# Designing a minibinder for an ASCH domain-containing protein

The target is an ASCH domain-containing protein: MAIITFSLTRDELLSGQKTVTRRDWKPSHMANWQRWYDEGRHIHDAYDRIPIAGGSKIAEIRLTERPYWEALENMPKDDLQAEGGMADSLEQFYDLVGLPPSHEVAVVRFELVEAEVAVC

The starting binder is: QNYSEEMKKVKTAAGLLAHFLDVMRKGKMTLQLFKDFRKNAKKFKKESNDEAADILLEYLQELI

Here is the predicted structure of the unmutated complex.
Amino acid sequence: MAIITFSLTRDELLSGQKTVTRRDWKPSHMANWQRWYDEGRHIHDAYDRIPIAGGSKIAEIRLTERPYWEALENMPKDDLQAEGGMADSLEQFYDLVGLPPSHEVAVVRFELVEAEVAVC
Amino acid sequence: QNYSEEMKKVKTAAGLLAHFLDVMRKGKMTLQLFKDFRKNAKKFKKESNDEAADILLEYLQELI
């Protein structure tokens, strides 16, 4: 069963600020997420770390649209905050993700459904 | 305590992956360490094409 993690943006996920994430997924991995969306599976478990690193479920999210490919240079400016606010400009965001502007990434849009645990 | 200094001593992709998992398990990952791990993982992938570098890069993209 697939999970999605939010480590560096954990707090932004739990506050509801983060509503989009960009992932450099392989085509086969993207196809799985798109298929799940097409089959009506829109709710997924969010973890704070990968399980092998001791991660645990921190939330449930609902995908708000079908995941899609988009070149980073076509990212809307408003997504800088929706990604979690770690970057103040698109150029800083390209550096954050470590990819050139022409690179296509998976765009996953979602909303927080339920916060499981606020761990201090 | 100085994970950046520890990372400089790592000589293999498998060692880098092990260090990454240790930092993650201790809850000590920072944005700077993330960028450092990614830079070094790309270096090892280029130099040796080691599967451990690919695994680490896959894990790193899930942190954002």

Every gain, loss or lack of change described here is a computational estimate, and the structures too are computed rather than measured.

(1) The first candidate makes the binder substitutions F20Y, G27W, R38W and E62S. F20 and G27 graze the target, R38 hydrogen-bonds to the backbone of target D95, L96 and V97, and E62 bonds to target T5, R23 and W25. True or false: predicted binding weakens? True, so the start remains the running best. W27 rests against target R10, D48 and R49, but W38 forms no hydrogen bonds and S62 holds only target T5. Losing arginine's bonds may hurt, though no substitution is isolated.

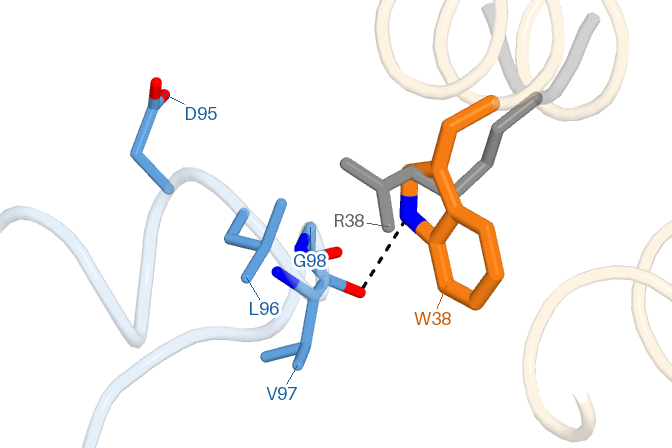
R38W beside target D95, L96, V97 and G98, with the old side chain gray, the new one orange and target residues blue. Throughout, dashed lines are the polar contacts of just the one model drawn; the description keeps to bonds found in a majority of the models.

(2) Binder L31 lightly touches target L8 and L96. What does L31N alone do to affinity? It reduces predicted affinity and is dropped. N31 skims target L8 and M86, while target L96 loses binder I64 and gains K35 as a neighbour. A polar amide probably suits this greasy patch poorly.

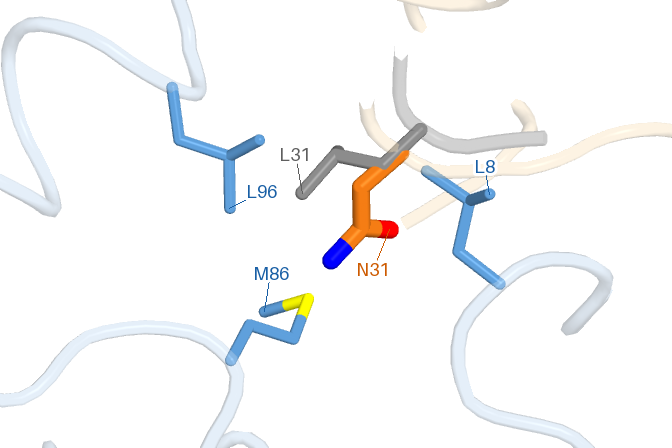
L31N with target L8, M86 and L96.

(3) Binder M24 lies against target R49, F34 against target L8, K42 bonds to target G98, and E62 forms a salt bridge with target R23. How would you characterise M24E, F34Y, K42L and E62V together? Unfavourable: modelled binding suffers, and none is kept. Y34 still meets L8, but the packing on R49, the G98 bond and the salt bridge go. Binder R38 and Q61 also lose hydrogen bonds, so the cost may be widely spread.

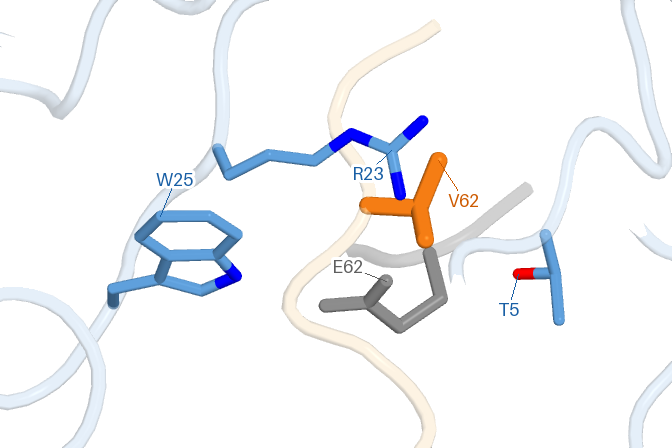
E62V with target T5, R23 and W25.

(4) Binder F20 and Y59 sit by target I50, L63 pairs its backbone with target S7 and L8, and the backbone of I64 bonds to target T9 and K18. How do F20L, Y59T, L63F and I64V look for binding? Very poor: predicted binding deteriorates sharply, and the running best stands. The candidate cannot be placed reliably, so a misfit of the reshaped tail is only a guess.

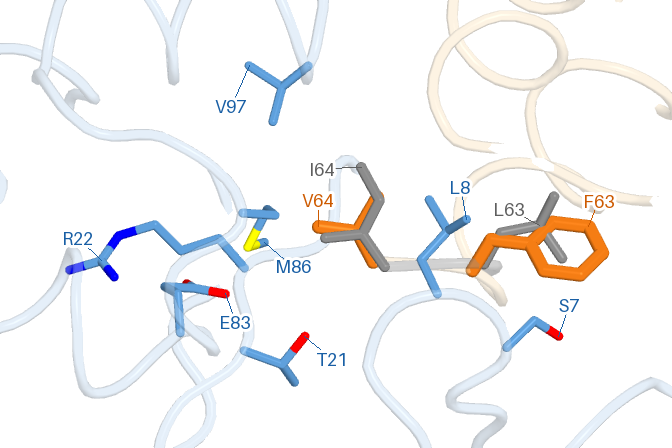
I64V and L63F with target S7, L8, T21, R22, E83, M86 and V97.

(5) Binder R25 bonds to target R49 and I52, while L63 nestles against target S7 and L8. True or false: with R25E and L63N, predicted binding falls behind the running best? True, by a wide margin, so both are discarded. No trustworthy bound arrangement emerges. Either reversing the charge or making the tail polar could be responsible.

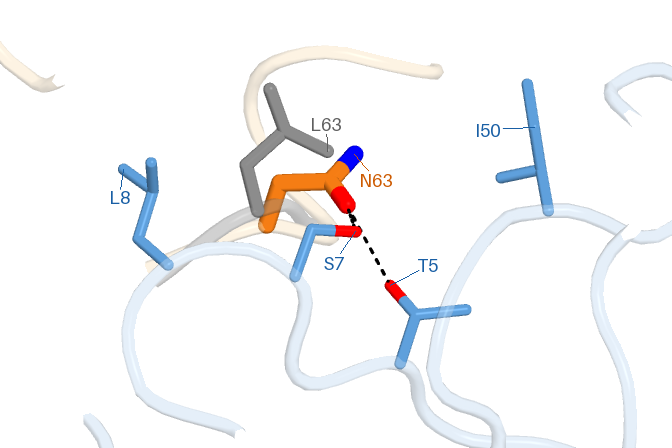
L63N with target T5, S7, L8 and I50.

(6) Binder R25 reaches the backbone of target I52, and E62 pairs with target R23. What do R25N and E62Q do to affinity? They lower the estimate and are set aside. The binder's placement is uncertain, so contacts offer no explanation, although asparagine may lack the reach of arginine.

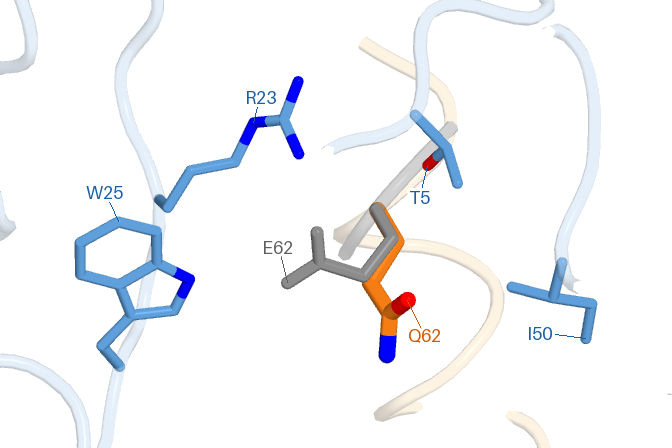
E62Q with target T5, R23, W25 and I50.

(7) In the binder's last helix, Y59, Q61, E62 and L63 meet target I50, D24, R23 and L8, respectively. How would you describe the effect of Y59M, Q61K, E62W and L63H? Strongly unfavourable: computed binding suffers greatly, and nothing carries forward. No dependable complex results. This is another steep fall involving L63, which suggests that leucine matters, though it has not been changed alone.

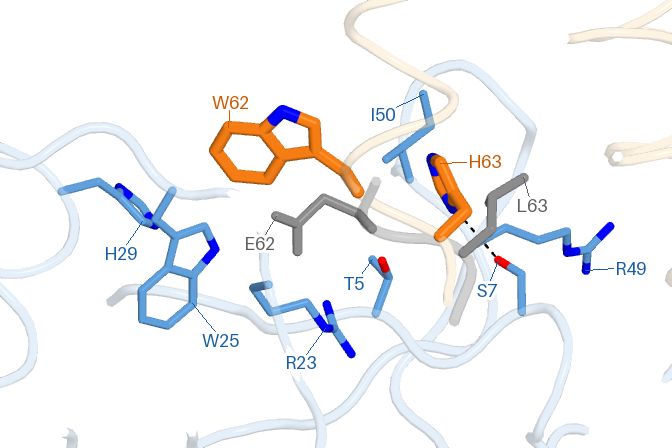
L63H and E62W with target T5, S7, R23, W25, H29, R49 and I50.

(8) Binder M24 and Q61 touch and hydrogen-bond to target R49 and D24, respectively. How do M24Q and Q61E look? Poor: expected binding deteriorates, and neither stays. Q24 bonds to target I50 instead, and binder R25 loses its bond to target I52. E61 keeps its hydrogen bond but puts a negative charge beside target D24, probably causing repulsion.

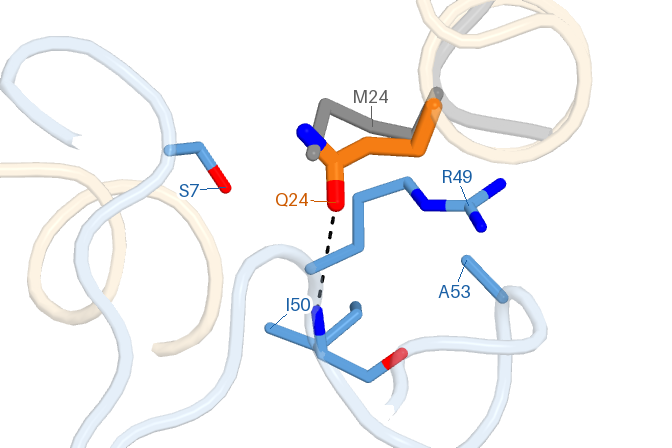
M24Q with target S7, R49, I50 and A53.

(9) Binder M24, K42 and E62 engage target R49, G98 and R23, respectively, and L31 brushes target L8 and L96. True or false: M24W, L31I, K42E and E62K weaken modelled binding? True, and the running best is unchanged. The new contacts cannot be read with confidence, though glutamate could not donate lysine's hydrogen bond to the target backbone.

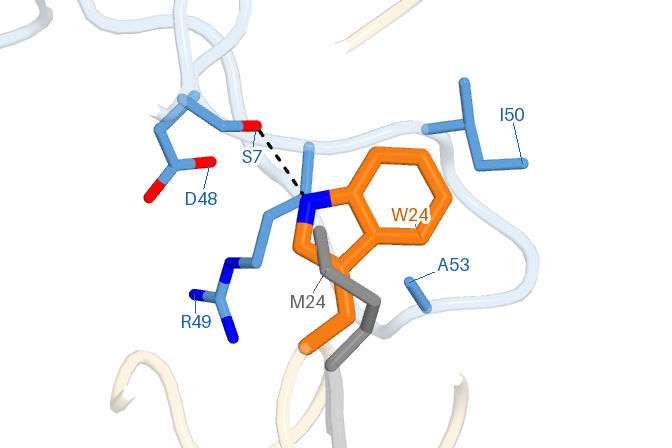
M24W with target S7, D48, R49, I50 and A53.

(10) Binder K42 bonds to the backbone of target G98, and the E62 side chain to target R23 and W25. What happens to affinity with K42R and E62R? It is predicted to fall, so the pair is dropped. R42 preserves the G98 bond, whereas R62 gives up R23 and W25 and leans on target I50. A positive charge near target R23 seems the likelier problem.

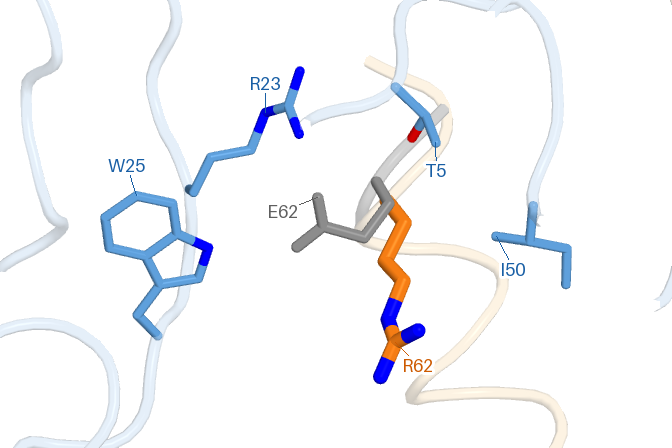
E62R with target T5, R23, W25 and I50.

(11) Binder L21 skims target I50, I52 and A53, R25 bonds to target R49 and I52, and Y59 covers target I50. How would you characterise L21Y, R25Y, Y59W and Q61S, the last replacing a partner of target D24? Unfavourable: predicted binding suffers, and all are rejected. With no reliable placement, crowding by the new rings remains a conjecture.

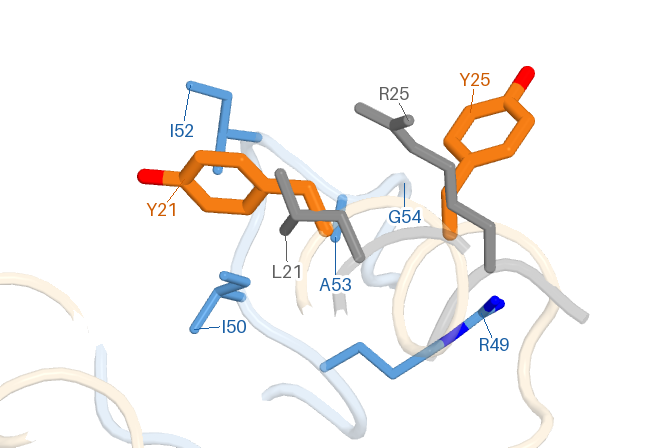
R25Y and L21Y with target R49, I50, I52, A53 and G54.

(12) Binder K35 forms a salt bridge with target D95. How does K35R look for binding? Unremarkable: computed binding is about the same, and lysine stays. Arginine makes the same bridge, suggesting that either positive side chain serves.

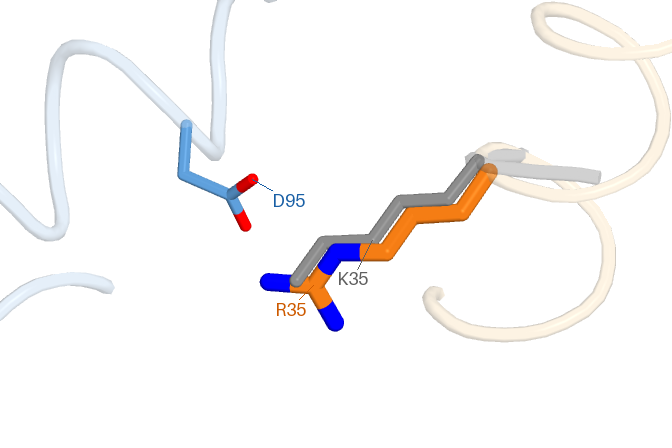
K35R with target D95.

(13) Binder F34 touches target L8, R38 bonds to the target backbone from D95 to V97, and E58 and E62 lie near target K26 and R23, respectively. True or false: F34Y, R38E, E58K and E62K weaken predicted binding? True, and severely, so none is adopted. No convincing complex appears. The charge reversals plausibly set an acid against backbone oxygens and lysines against positive target residues.

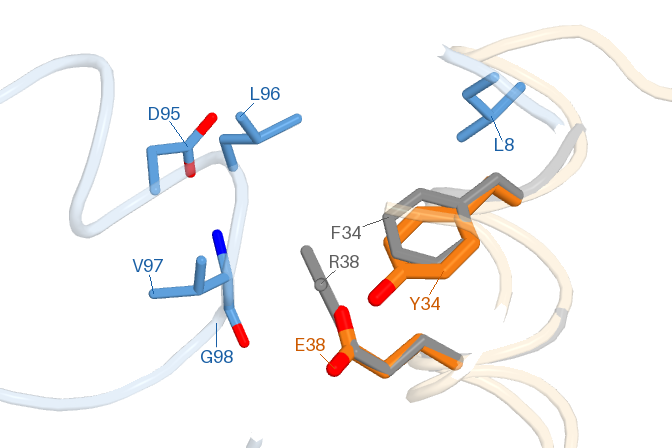
R38E and F34Y, laid onto the earlier design's pose, with target L8, D95, L96, V97 and G98.

(14) Binder L31 makes only glancing contact with target L8 and L96. What does L31V do to affinity? It raises predicted affinity, and this candidate becomes the running best. V31 lightly touches the same residues plus target M86. So small a contact change hardly explains the gain, but the contrast with asparagine suggests that a compact, nonpolar side chain fits here.

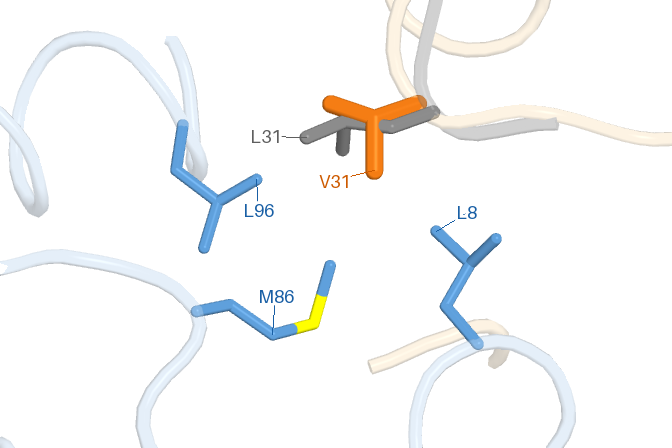
L31V with target L8, M86 and L96.

(15) Binder F34 now rests on target L8 and L96, and E62 still bonds to target T5, R23 and W25. How would you judge F34M with E62T? Favourable: modelled binding improves, and both join V31 in the running best. M34 keeps both hydrophobic partners, while T62 keeps the backbone bond to target T5 and adds a side-chain bond to it. The bonds to R23 and W25 go, and binder R38 and I64 lose interactions with target V97. Flexible methionine may fit the patch better, or threonine may suit T5, but their contributions cannot be separated.

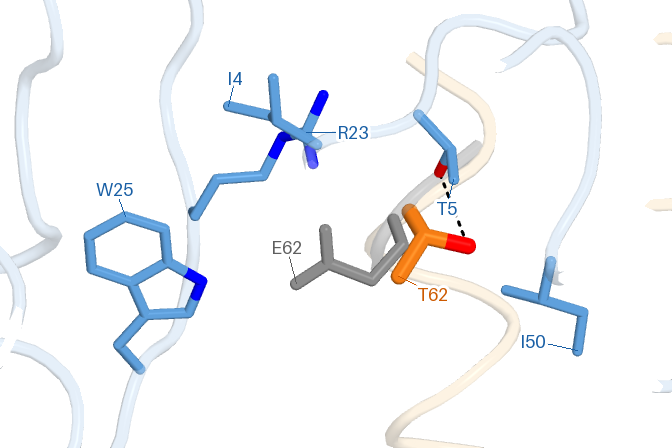
E62T with target I4, T5, R23, W25 and I50.

(16) Binder G27 grazes target R49, K42 bonds to target G98, D50 has no lasting target contact, and I64 lies against target L8 and L96. How do G27E, K42R, D50S and I64M look? Promising: predicted binding improves, and all are kept. E27 forms a salt bridge with target R49 despite the nearby negative charge of target D48. M64 settles against target M86 and L96, retaining its backbone bonds to target T9 and K18. R42 keeps the G98 bond, S50 still has no steady partner, and binder K35 gains packing against target D95. The new bridge and methionine's reach are plausible contributors, though neither is tested alone.

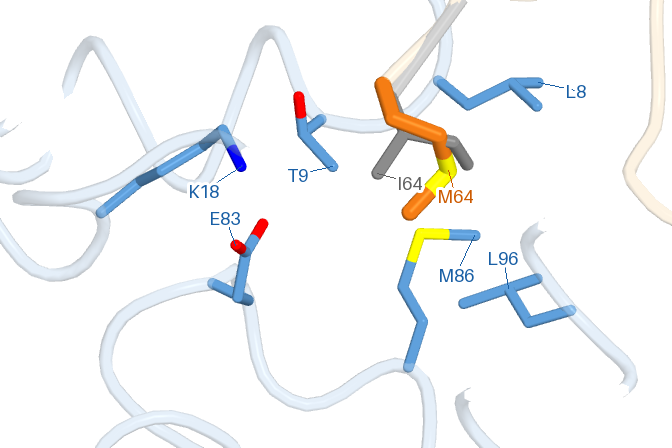
I64M with target L8, T9, K18, E83, M86 and L96.

The best design overall carries G27E, L31V, F34M, K42R, D50S, E62T and I64M. It has a confidently modelled interface and is predicted to bind far better than the start.

Its sequence is: QNYSEEMKKVKTAAGLLAHFLDVMRKEKMTVQLMKDFRKNARKFKKESNSEAADILLEYLQTLM

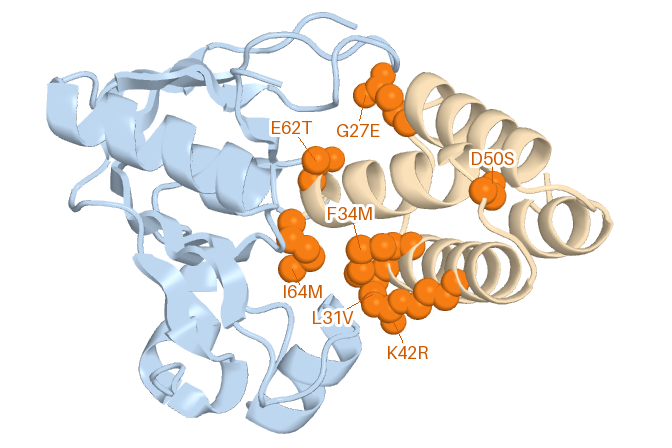
The whole final complex, with the target pale blue, the binder pale orange and side chains that differ from the start as orange spheres.

Against this target, the predictions favour nonpolar side chains on the patch formed by its L8, M86 and L96, supplied here by binder V31, M34, L63 and M64. Only valine's benefit is shown in isolation. They also favour a tail whose backbone bonds to target T5, S7, L8, T9 and K18. Threonine serves at binder position 62, so the salt bridge to target R23 appears dispensable.

Around that patch, the favoured binder has positive side chains at 35, 38 and 42, facing target D95 and the backbone through G98. Binder M24, R25, E27 and Y59 hold the target loop from R49 to A53, and neutral Q61 meets target D24.

The predictions argue against asparagine at binder position 31. Less certainly, because these substitutions come in groups, they discourage replacing binder M24, R25, R38 or L63, putting an acid at 61, or putting a positive charge at 62.